The surface this binder covers is made mostly of loops, where exposed hydrophobic side chains and prolines lie among a few charged and polar groups. It belongs to a carboxypeptidase regulatory-like domain-containing protein from an unclassified Armatimonadota bacterium, and the sequence shown may be a single domain of it. The partner is a 93-residue minibinder that meets these loops mainly with four strands.

Target: MAVLVAVFVAGCNSASTKGKWVMANQAIGSAADAPPEIISGMELELLNNGRFKMTGFPPLEGTYTDSNGILTLKPTEKRAPTYKLVWEKDRYRQEEPKLNAPTFWVRPPEPAPAKK

Starting binder: DEERLKKRKKKREEIIKEILKKYGLKEKNLLRQISGDNEWLKVIDPKKKKIKLTIHFYEEDEVDVYGDKPLPEEVKKKIEKKYGVKISSYKVN

The predicted pose of the binder on its target:
Amino acid sequence: MAVLVAVFVAGCNSASTKGKWVMANQAIGSAADAPPEIISGMELELLNNGRFKMTGFPPLEGTYTDSNGILTLKPTEKRAPTYKLVWEKDRYRQEEPKLNAPTFWVRPPEPAPAKK
Amino acid sequence: DEERLKKRKKKREEIIKEILKKYGLKEKNLLRQISGDNEWLKVIDPKKKKIKLTIHFYEEDEVDVYGDKPLPEEVKKKIEKKYGVKISSYKVN
């Protein structure tokens, strides 16, 4: 009997999506597999209630869905694009809107220990 | 329609160059997002790894500029007159 499918689905995901993400991209001229570098000024927060907040120029907010490794952000602002982010191992790759450099959303790095 | 879109694209590229020149920024640090008739550009300061400027093009003739300082009025009016666009410039904290 196919009990295996239920176990597979239960093991994977959804709590790991909520919370904060930051933008990172590959530097121009880096090797094709160079790790992306974090760009400050763009933070994404996925809330428990299905809404998101994105800081930036200008800030955006709206609703999100997360299905089959695809995170879709729909801003309330009508002139803003829908975002499509695709899960890849430990990060989201921004697929839409399409950017001219590989761009990702990653968990923020751990804060440095408190000042001394 | 195709001719109109080519003309619009060329106009936008020229506007981008003039705005970047005023902020001392280069096109090579430009992240470009296109969604239909709209185009959103984020310009990254490569030394600070920080977004310094965003330019939004809407429709045929609207431009919004978000930066750490507003475009000087002289530059704004020059671009608006030269290209027949309306620019809204905002300071972002």

Every structure and outcome here comes from computation, and none reflects a measured affinity. Each step makes one or more substitutions in the reference, the best binder so far, and is judged against it. At the outset, the reference is the starting binder.

What does Ile44→Glu do on the binder's second strand?

Prediction: It is computed to be neutral, and the reference stays. Ile44 packs against target Ile39, whereas the glutamate hydrogen-bonds to target Asn25. Binder Lys49 also adjusts, giving up its salt bridge to target Glu37 for packing on Glu37 and Ile39 and a hydrogen bond to Asn25. The gains and losses appear to cancel.

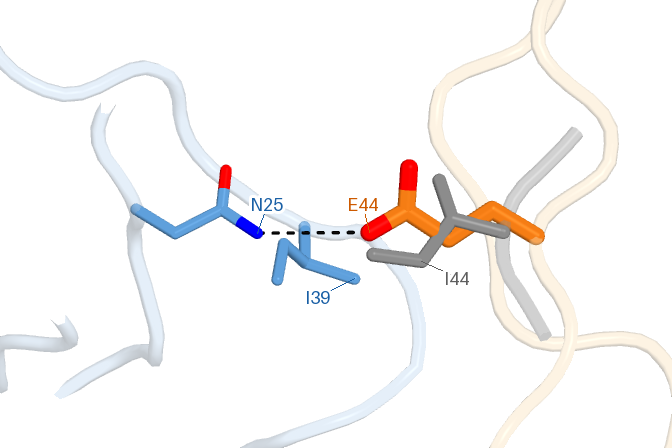
Ile44→Glu near target Asn25 and Ile39, with the old side chain in gray, the new one in orange and target residues in blue. Dashes in these pictures mark polar contacts in a single prediction; some don't hold up in repeat predictions, and the text doesn't count them.

How does the binder fare with Ile51→Met on the third strand and Val92→Ile in a loop near its C-terminus?

Prediction: Computed binding holds level, so neither is kept. Met51 retains the backbone hydrogen bond with target Ser40 and the packing on Met42 and Phe57, but loses Ile39. Ile92 rests on target Phe57 as valine does, and binder Leu31 gains target Leu99. Exchanging one hydrophobic side chain for another seems to matter little here.

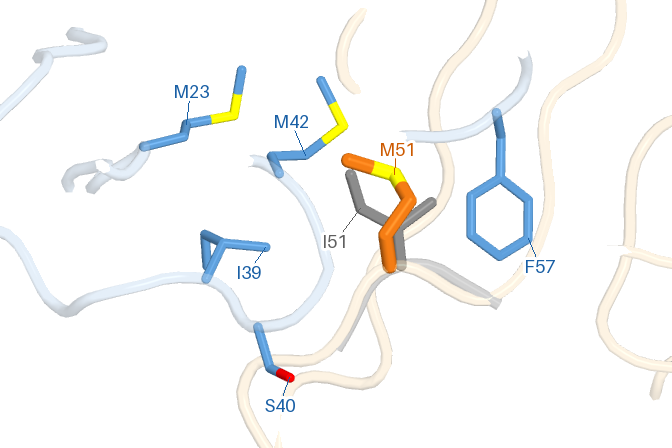
Ile51→Met with target Ile39, Ser40, Met42 and Phe57.

What if the same positions take Ile51→Val and Val92→Leu?

Prediction: The pair is predicted to be harmless, without displacing the reference. The shorter Val51 touches only target Met42, losing Ile39, Phe57 and the backbone bond with Ser40, while Leu92 stays on Phe57. New contacts may compensate: binder Leu31 and Arg32 pack on target Leu99 and Asn100, and binder Asn38 hydrogen-bonds to the backbone of target Arg79.

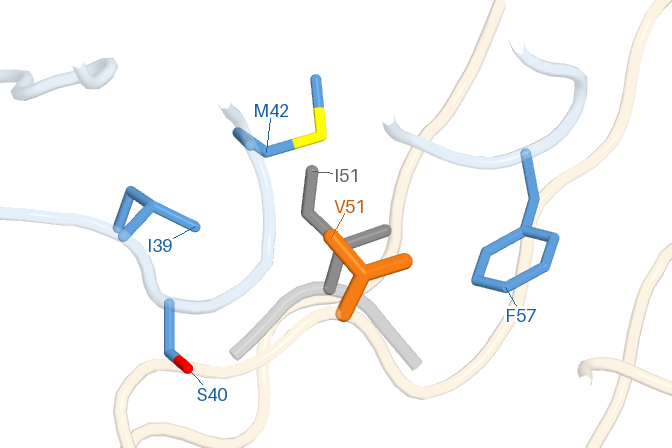
Ile51→Val with target Ile39, Ser40, Met42 and Phe57.

What follows from Leu30→Lys on the first strand together with Tyr66→Leu on the fourth?

Prediction: The combination is computed to be unfavorable and is dropped. In the reference, the backbone of Leu30 hydrogen-bonds to target Asn100, and Tyr66 lies against target Phe57 and Pro58. The variant cannot be placed on the target with confidence. Leucine may be a poor stand-in for a flat ring against these residues, but the new lysine could equally be responsible.

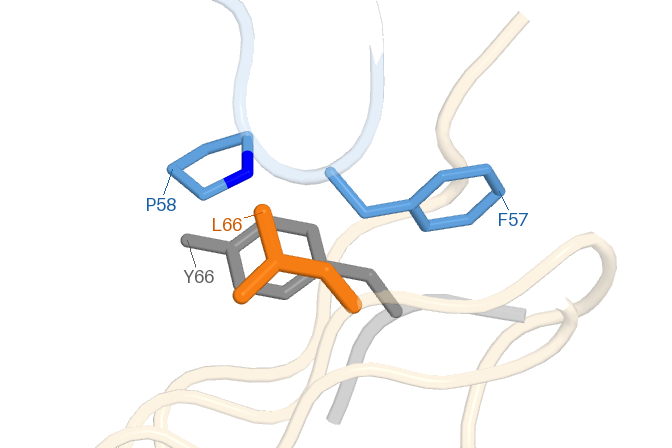
Tyr66→Leu beside target Phe57 and Pro58.

Does Trp40→Tyr, on the second strand, make a difference?

Prediction: Computed binding barely moves, and tryptophan remains. Trp40 covers target Ala80 and Pro81. The smaller tyrosine keeps Pro81, lets go of Ala80 and hydrogen-bonds to the backbone of target Arg79. Aromatic rings pack well on proline, which may explain why either serves.

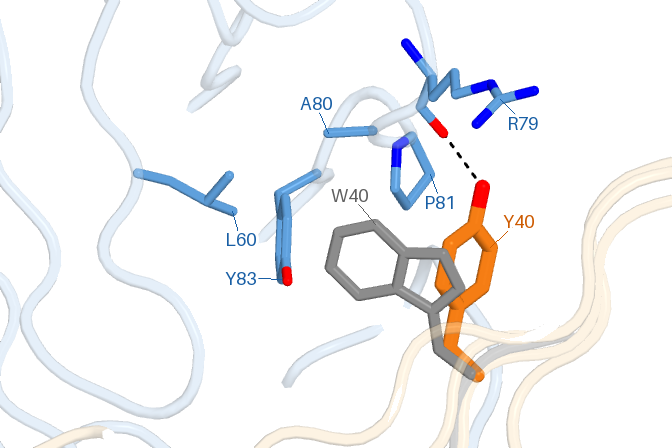
Trp40→Tyr with target Arg79, Ala80 and Pro81.

How do Gln33→Leu on the first strand and Tyr66→His work together?

Prediction: They are predicted to destabilize the complex, and both are discarded. Gln33 ordinarily packs on target Pro97 and Leu99, and Tyr66 on Phe57 and Pro58, but this variant has no reliable bound arrangement to inspect. Replacing Tyr66 is common to this setback and the earlier one, which casts suspicion on it, although another substitution accompanies it each time.

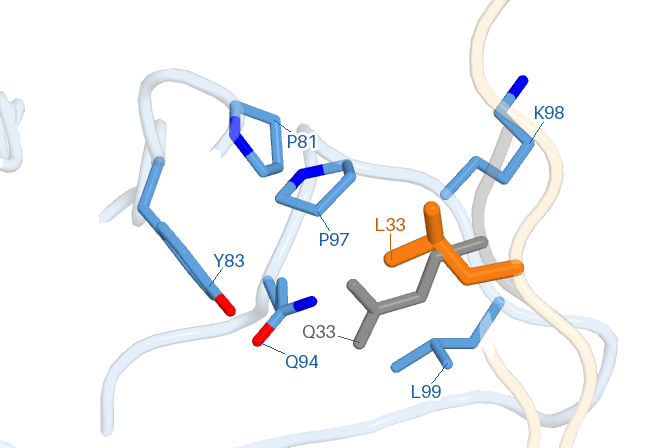
Gln33→Leu among target Tyr83, Gln94, Pro97 and Leu99.

What is the effect of Arg32→Leu on the first strand?

Prediction: It is computed to be neutral and is not adopted. Position 32 hydrogen-bonds to target Asn100 through its backbone, as leucine still can, now also pairing backbone to backbone. Binder Gln33 gains hydrogen bonds to target Tyr83 and Gln94, and binder Ile34 pairs with the backbone of target Lys98, while binder Ile51 loses target Ile39. A longer list of contacts need not mean better predicted binding.

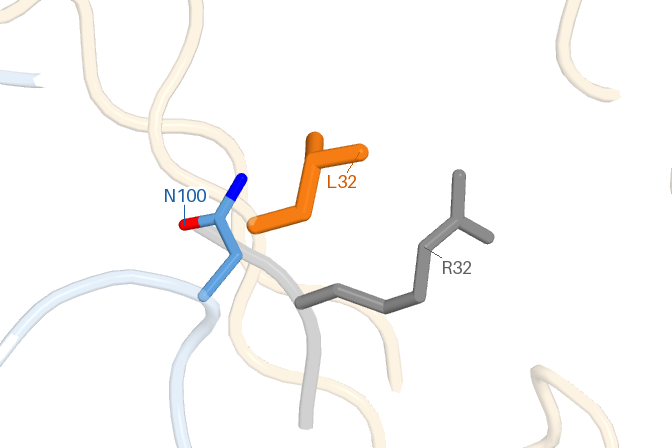
Arg32→Leu next to target Asn100.

What happens with Thr54→Arg on the third strand and Glu62→Lys on the fourth?

Prediction: Computed binding goes down, so the reference stands. Thr54 sits against target Phe57, and Glu62 forms a salt bridge with target Arg79. The variant's position on the target is too uncertain to show what replaces these contacts. Arginine may be too bulky beside Phe57, or lysine may repel Arg79, and this step cannot separate the two.

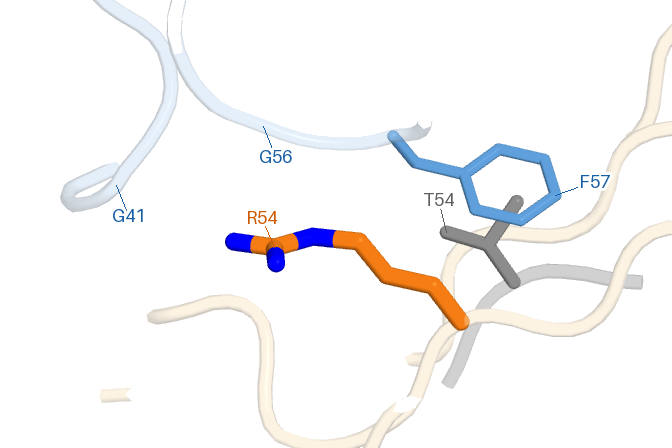
Thr54→Arg near target Gly41, Gly56 and Phe57.

And what of Gln33→Met combined with Glu62→Leu?

Prediction: These are predicted to be harmless, though neither is carried forward. Methionine packs on target Pro97 and Leu99 much as glutamine does. Leu62 gives up the salt bridge and has no lasting target contact. Meanwhile binder His56 picks up target Arg79, and binder Ile44 loses target Ile39. The bridge thus looks dispensable here, suggesting that its loss alone does not explain the previous step.

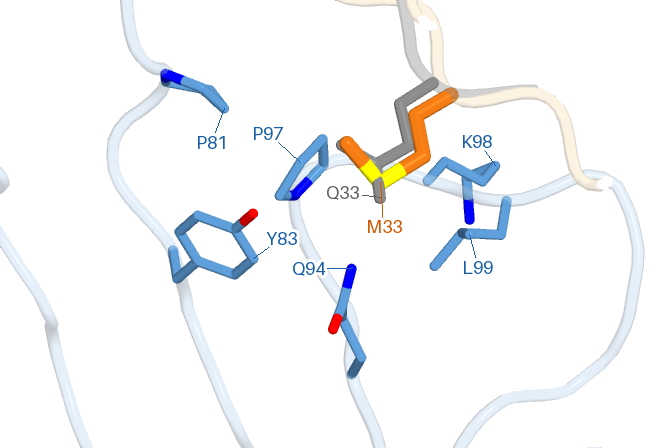
Gln33→Met with target Pro97, Lys98 and Leu99.

How does the complex respond to Gly67→Ser on the fourth strand?

Prediction: Its computed stability is about the same, and glycine stays. Either residue only grazes target Phe57, so the added hydroxyl seems to have little to engage. Elsewhere, binder Leu31 and Arg32 gain packing on target Leu99 and Asn100, while binder Ile51 loses its backbone bond with target Ser40.

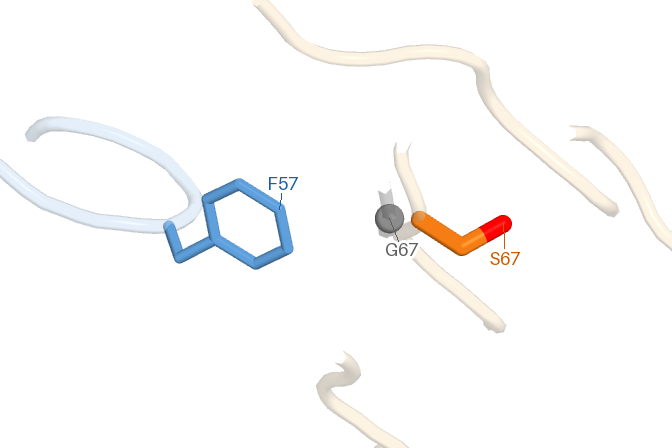
Gly67→Ser beside target Phe57.

What does an aromatic ring do in Ile51→Tyr?

Prediction: It leaves computed binding essentially unchanged, and the reference keeps isoleucine. Tyrosine preserves the backbone bond with target Ser40 and the packing on Met42 and Phe57. It trades Ile39 for Gly41 and Gly56, and hydrogen-bonds to the backbone of Phe57. Binder Tyr58, however, loses target Arg79. Position 51 seems to accommodate quite different shapes without preferring one.

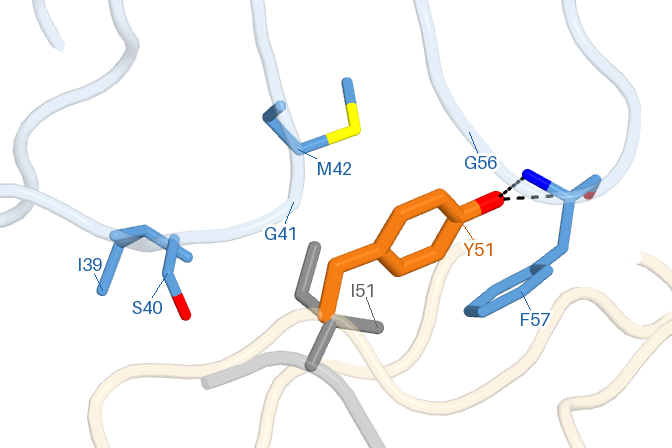
Ile51→Tyr among target Ile39, Ser40, Gly41, Met42, Gly56 and Phe57.

Where does Ile44→Met leave the design?

Prediction: The substitution is predicted to be harmless and is set aside. Methionine takes over the packing on target Ile39, and nothing else shifts. Since glutamate is also tolerated, this position appears to demand no particular chemistry.

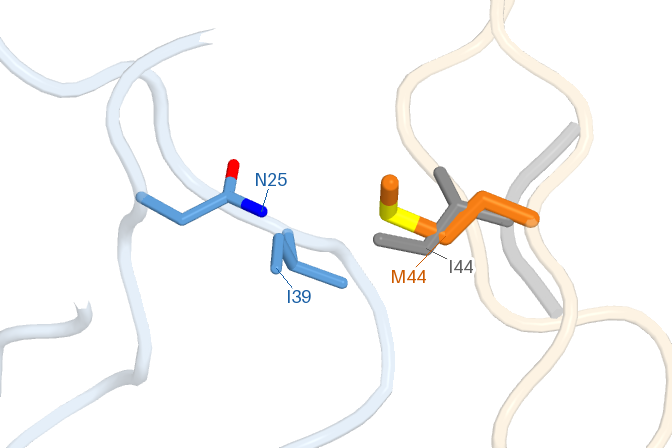
Ile44→Met near target Asn25 and Ile39.

What comes of Arg32→Val?

Prediction: Computed binding is about where it was, so arginine stays. Valine keeps the hydrogen bond from the binder's backbone to target Asn100. Together with the leucine variant, this suggests that the main chain matters more at position 32 than charge or length.

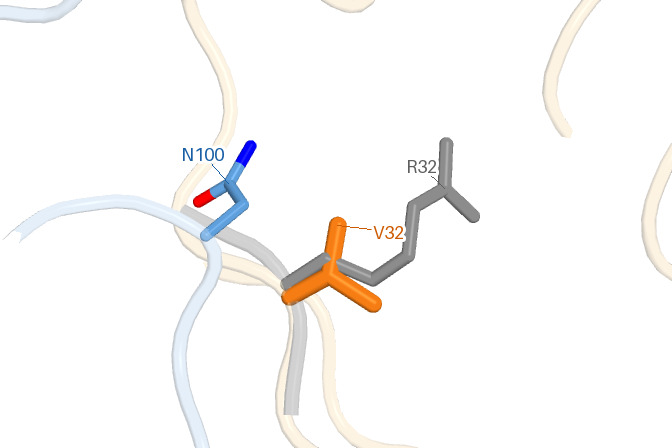
Arg32→Val next to target Asn100.

How do Ile44→Phe and Lys50→Ile, on the second and third strands, affect the complex?

Prediction: Together they are computed to be unfavorable, and the reference is retained. Beforehand, Ile44 packs on target Ile39, and Lys50 only brushes target Ile39 and Ser40. Afterward, no dependable binding arrangement emerges. A rigid ring might fit poorly where more flexible side chains are accepted, or losing the lysine might disturb its strand, but neither substitution can be singled out.

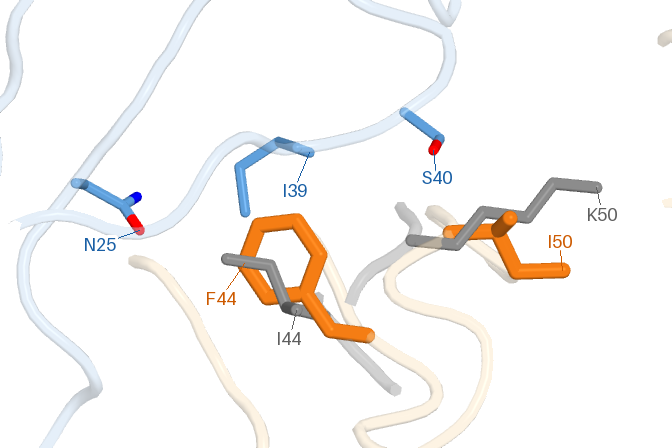
Ile44→Phe and Lys50→Ile with target Asn25, Ile39 and Ser40.

What does Lys42→Phe do on the second strand?

Prediction: It is predicted to stabilize the complex, and this design becomes the reference. The lysine hardly reaches target Met42, whereas phenylalanine packs against it. An aromatic ring suits methionine's nonpolar, sulfur-containing side chain better than a charged tip does. Binder Leu31 and Arg32 also gain packing on target Leu99 and Asn100, and binder Gln33 hydrogen-bonds to target Tyr83. Those contacts have appeared in neutral steps too, so the ring's own packing is the likelier cause.

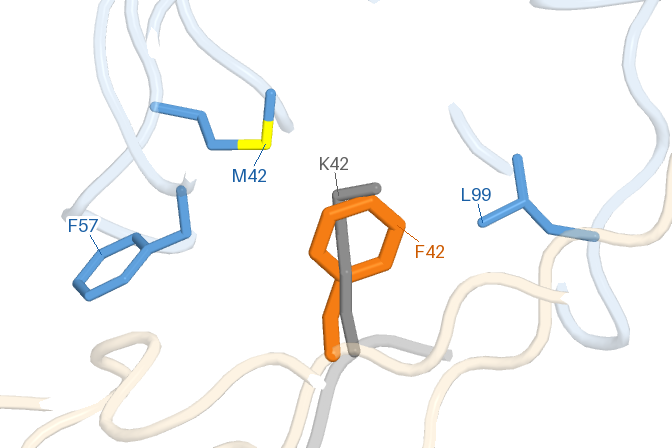
Lys42→Phe with target Met42, Phe57 and Leu99.

With Phe42 in place, what is the result of Thr54→Ser?

Prediction: Computed binding goes up, and Ser54 joins the reference. In the Phe42 design, Thr54 packs on target Phe57 and hydrogen-bonds to its backbone. Serine keeps the packing but shows no such bond at this step, while binder Phe42 now reaches Phe57 as well. Removing threonine's methyl group may give the two rings room to meet.

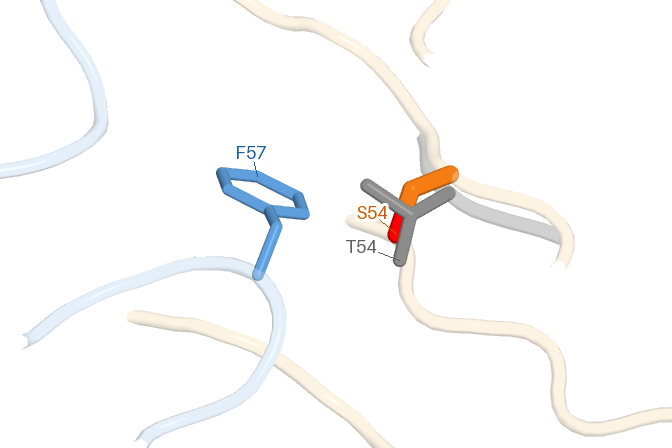
Thr54→Ser beside target Phe57.

How does Lys50→Arg fare in this design?

Prediction: It is computed to be neutral, leaving the reference as it is. Both side chains are long and positive, and both remain at the fringe of target Ile39 and Ser40. Binder Asn38 gains a hydrogen bond to the backbone of target Arg79, with no evident benefit.

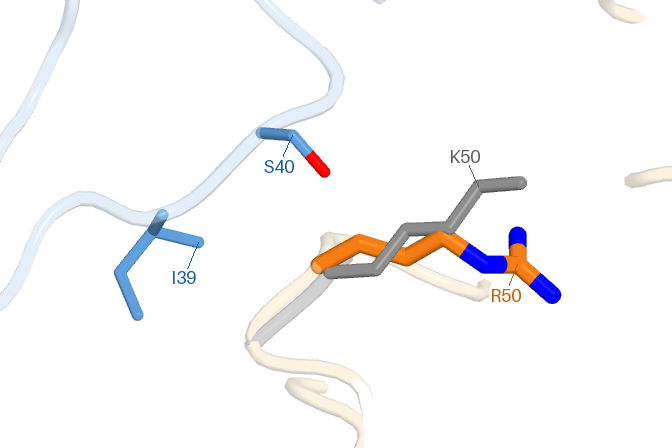
Lys50→Arg near target Ile39 and Ser40.

What about Leu41→Val on the second strand along with His56→Gln on the third?

Prediction: The pair is predicted to be helpful, and both enter the reference. Neither leucine nor valine at position 41 has a persistent target contact, and Gln56 packs on target Pro58 as histidine does. Binder Tyr66 shifts, leaving target Phe57 and gaining Pro59. Valine's liking for strands or a subtly different fit at Pro58 could contribute, but the contacts do not clearly explain the gain or assign it to either substitution.

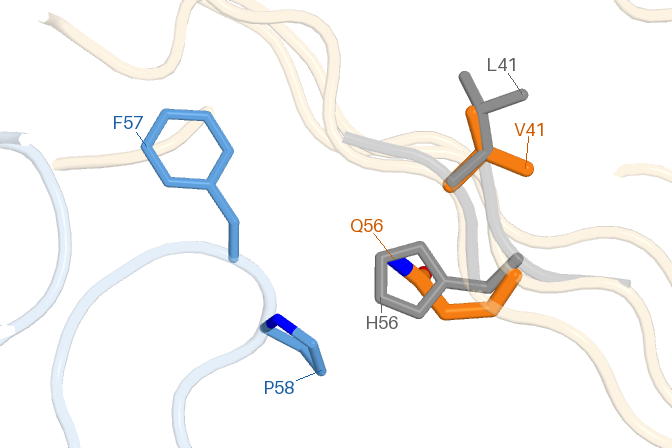
His56→Gln and Leu41→Val, shown with target Phe57 and Pro58.

What does Lys50→Arg do now that Val41 and Gln56 are present?

Prediction: Computed binding again stays level, and lysine is kept. Arginine still only skims target Ile39 and Ser40, and binder Ile51 loses its packing on Ile39. In both backgrounds, the choice between these basic side chains appears unimportant.

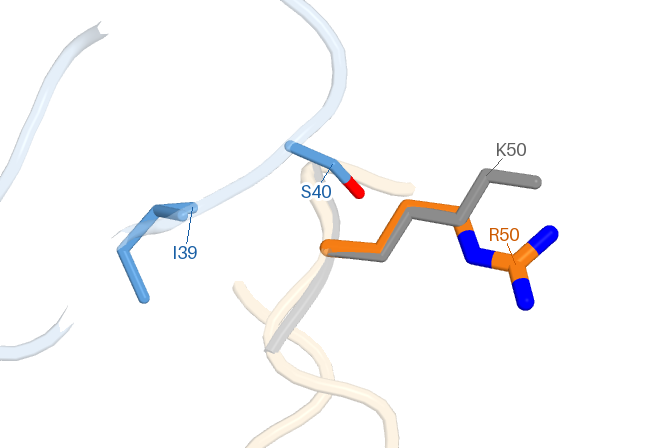
Lys50→Arg in the design carrying Val41 and Gln56, near target Ile39 and Ser40.

The best design overall carries Leu41→Val, Lys42→Phe, Thr54→Ser and His56→Gln. Its predicted binding is far better than that of the starting binder, and its interface is modelled with confidence.

Final binder: DEERLKKRKKKREEIIKEILKKYGLKEKNLLRQISGDNEWVFVIDPKKKKIKLSIQFYEEDEVDVYGDKPLPEEVKKKIEKKYGVKISSYKVN

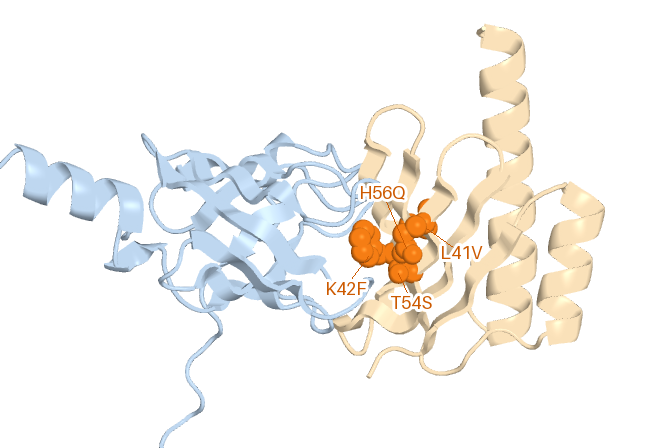
The whole final complex, with the target in pale blue, the binder in pale orange and the side chains that differ from the start as orange spheres.

For this target, the predictions favor nonpolar cover over its Met42 and Phe57. Binder position 42 does better with phenylalanine than lysine, supported by a hydrophobic or aromatic residue at 51 and an aliphatic one at 92. Position 54 favors a small serine, which in the final model both packs on target Phe57 and hydrogen-bonds to its backbone. Val41 and Gln56 are favored as a pair.

The target's prolines are met by aromatic rings: binder Tyr66 lies on Pro58 and Pro59, and binder Trp40 spans Pro58, Leu60, Ala80 and Pro81. Target Arg79 faces the acidic Glu62 and Asp64 of the binder, along with its Tyr58, although the Glu62 bridge appears expendable.

Backbone hydrogen bonds secure the edges, from binder Leu30, Arg32 and Ile34 to target Asn100 and Lys98, and from binder Lys49 and Ile51 to target Ser40. Lys49 also pairs with target Glu37, while binder Leu31 and Gln33 cover target Leu99. Position 32 accepts varied side chains, and position 44 accepts isoleucine, methionine or glutamate.

The predictions argue against the combinations that replace Tyr66, against arginine at 54 with lysine at 62, and against phenylalanine at 44 with isoleucine at 50. Each of these warnings applies to a pair of substitutions, and which member does the harm remains open.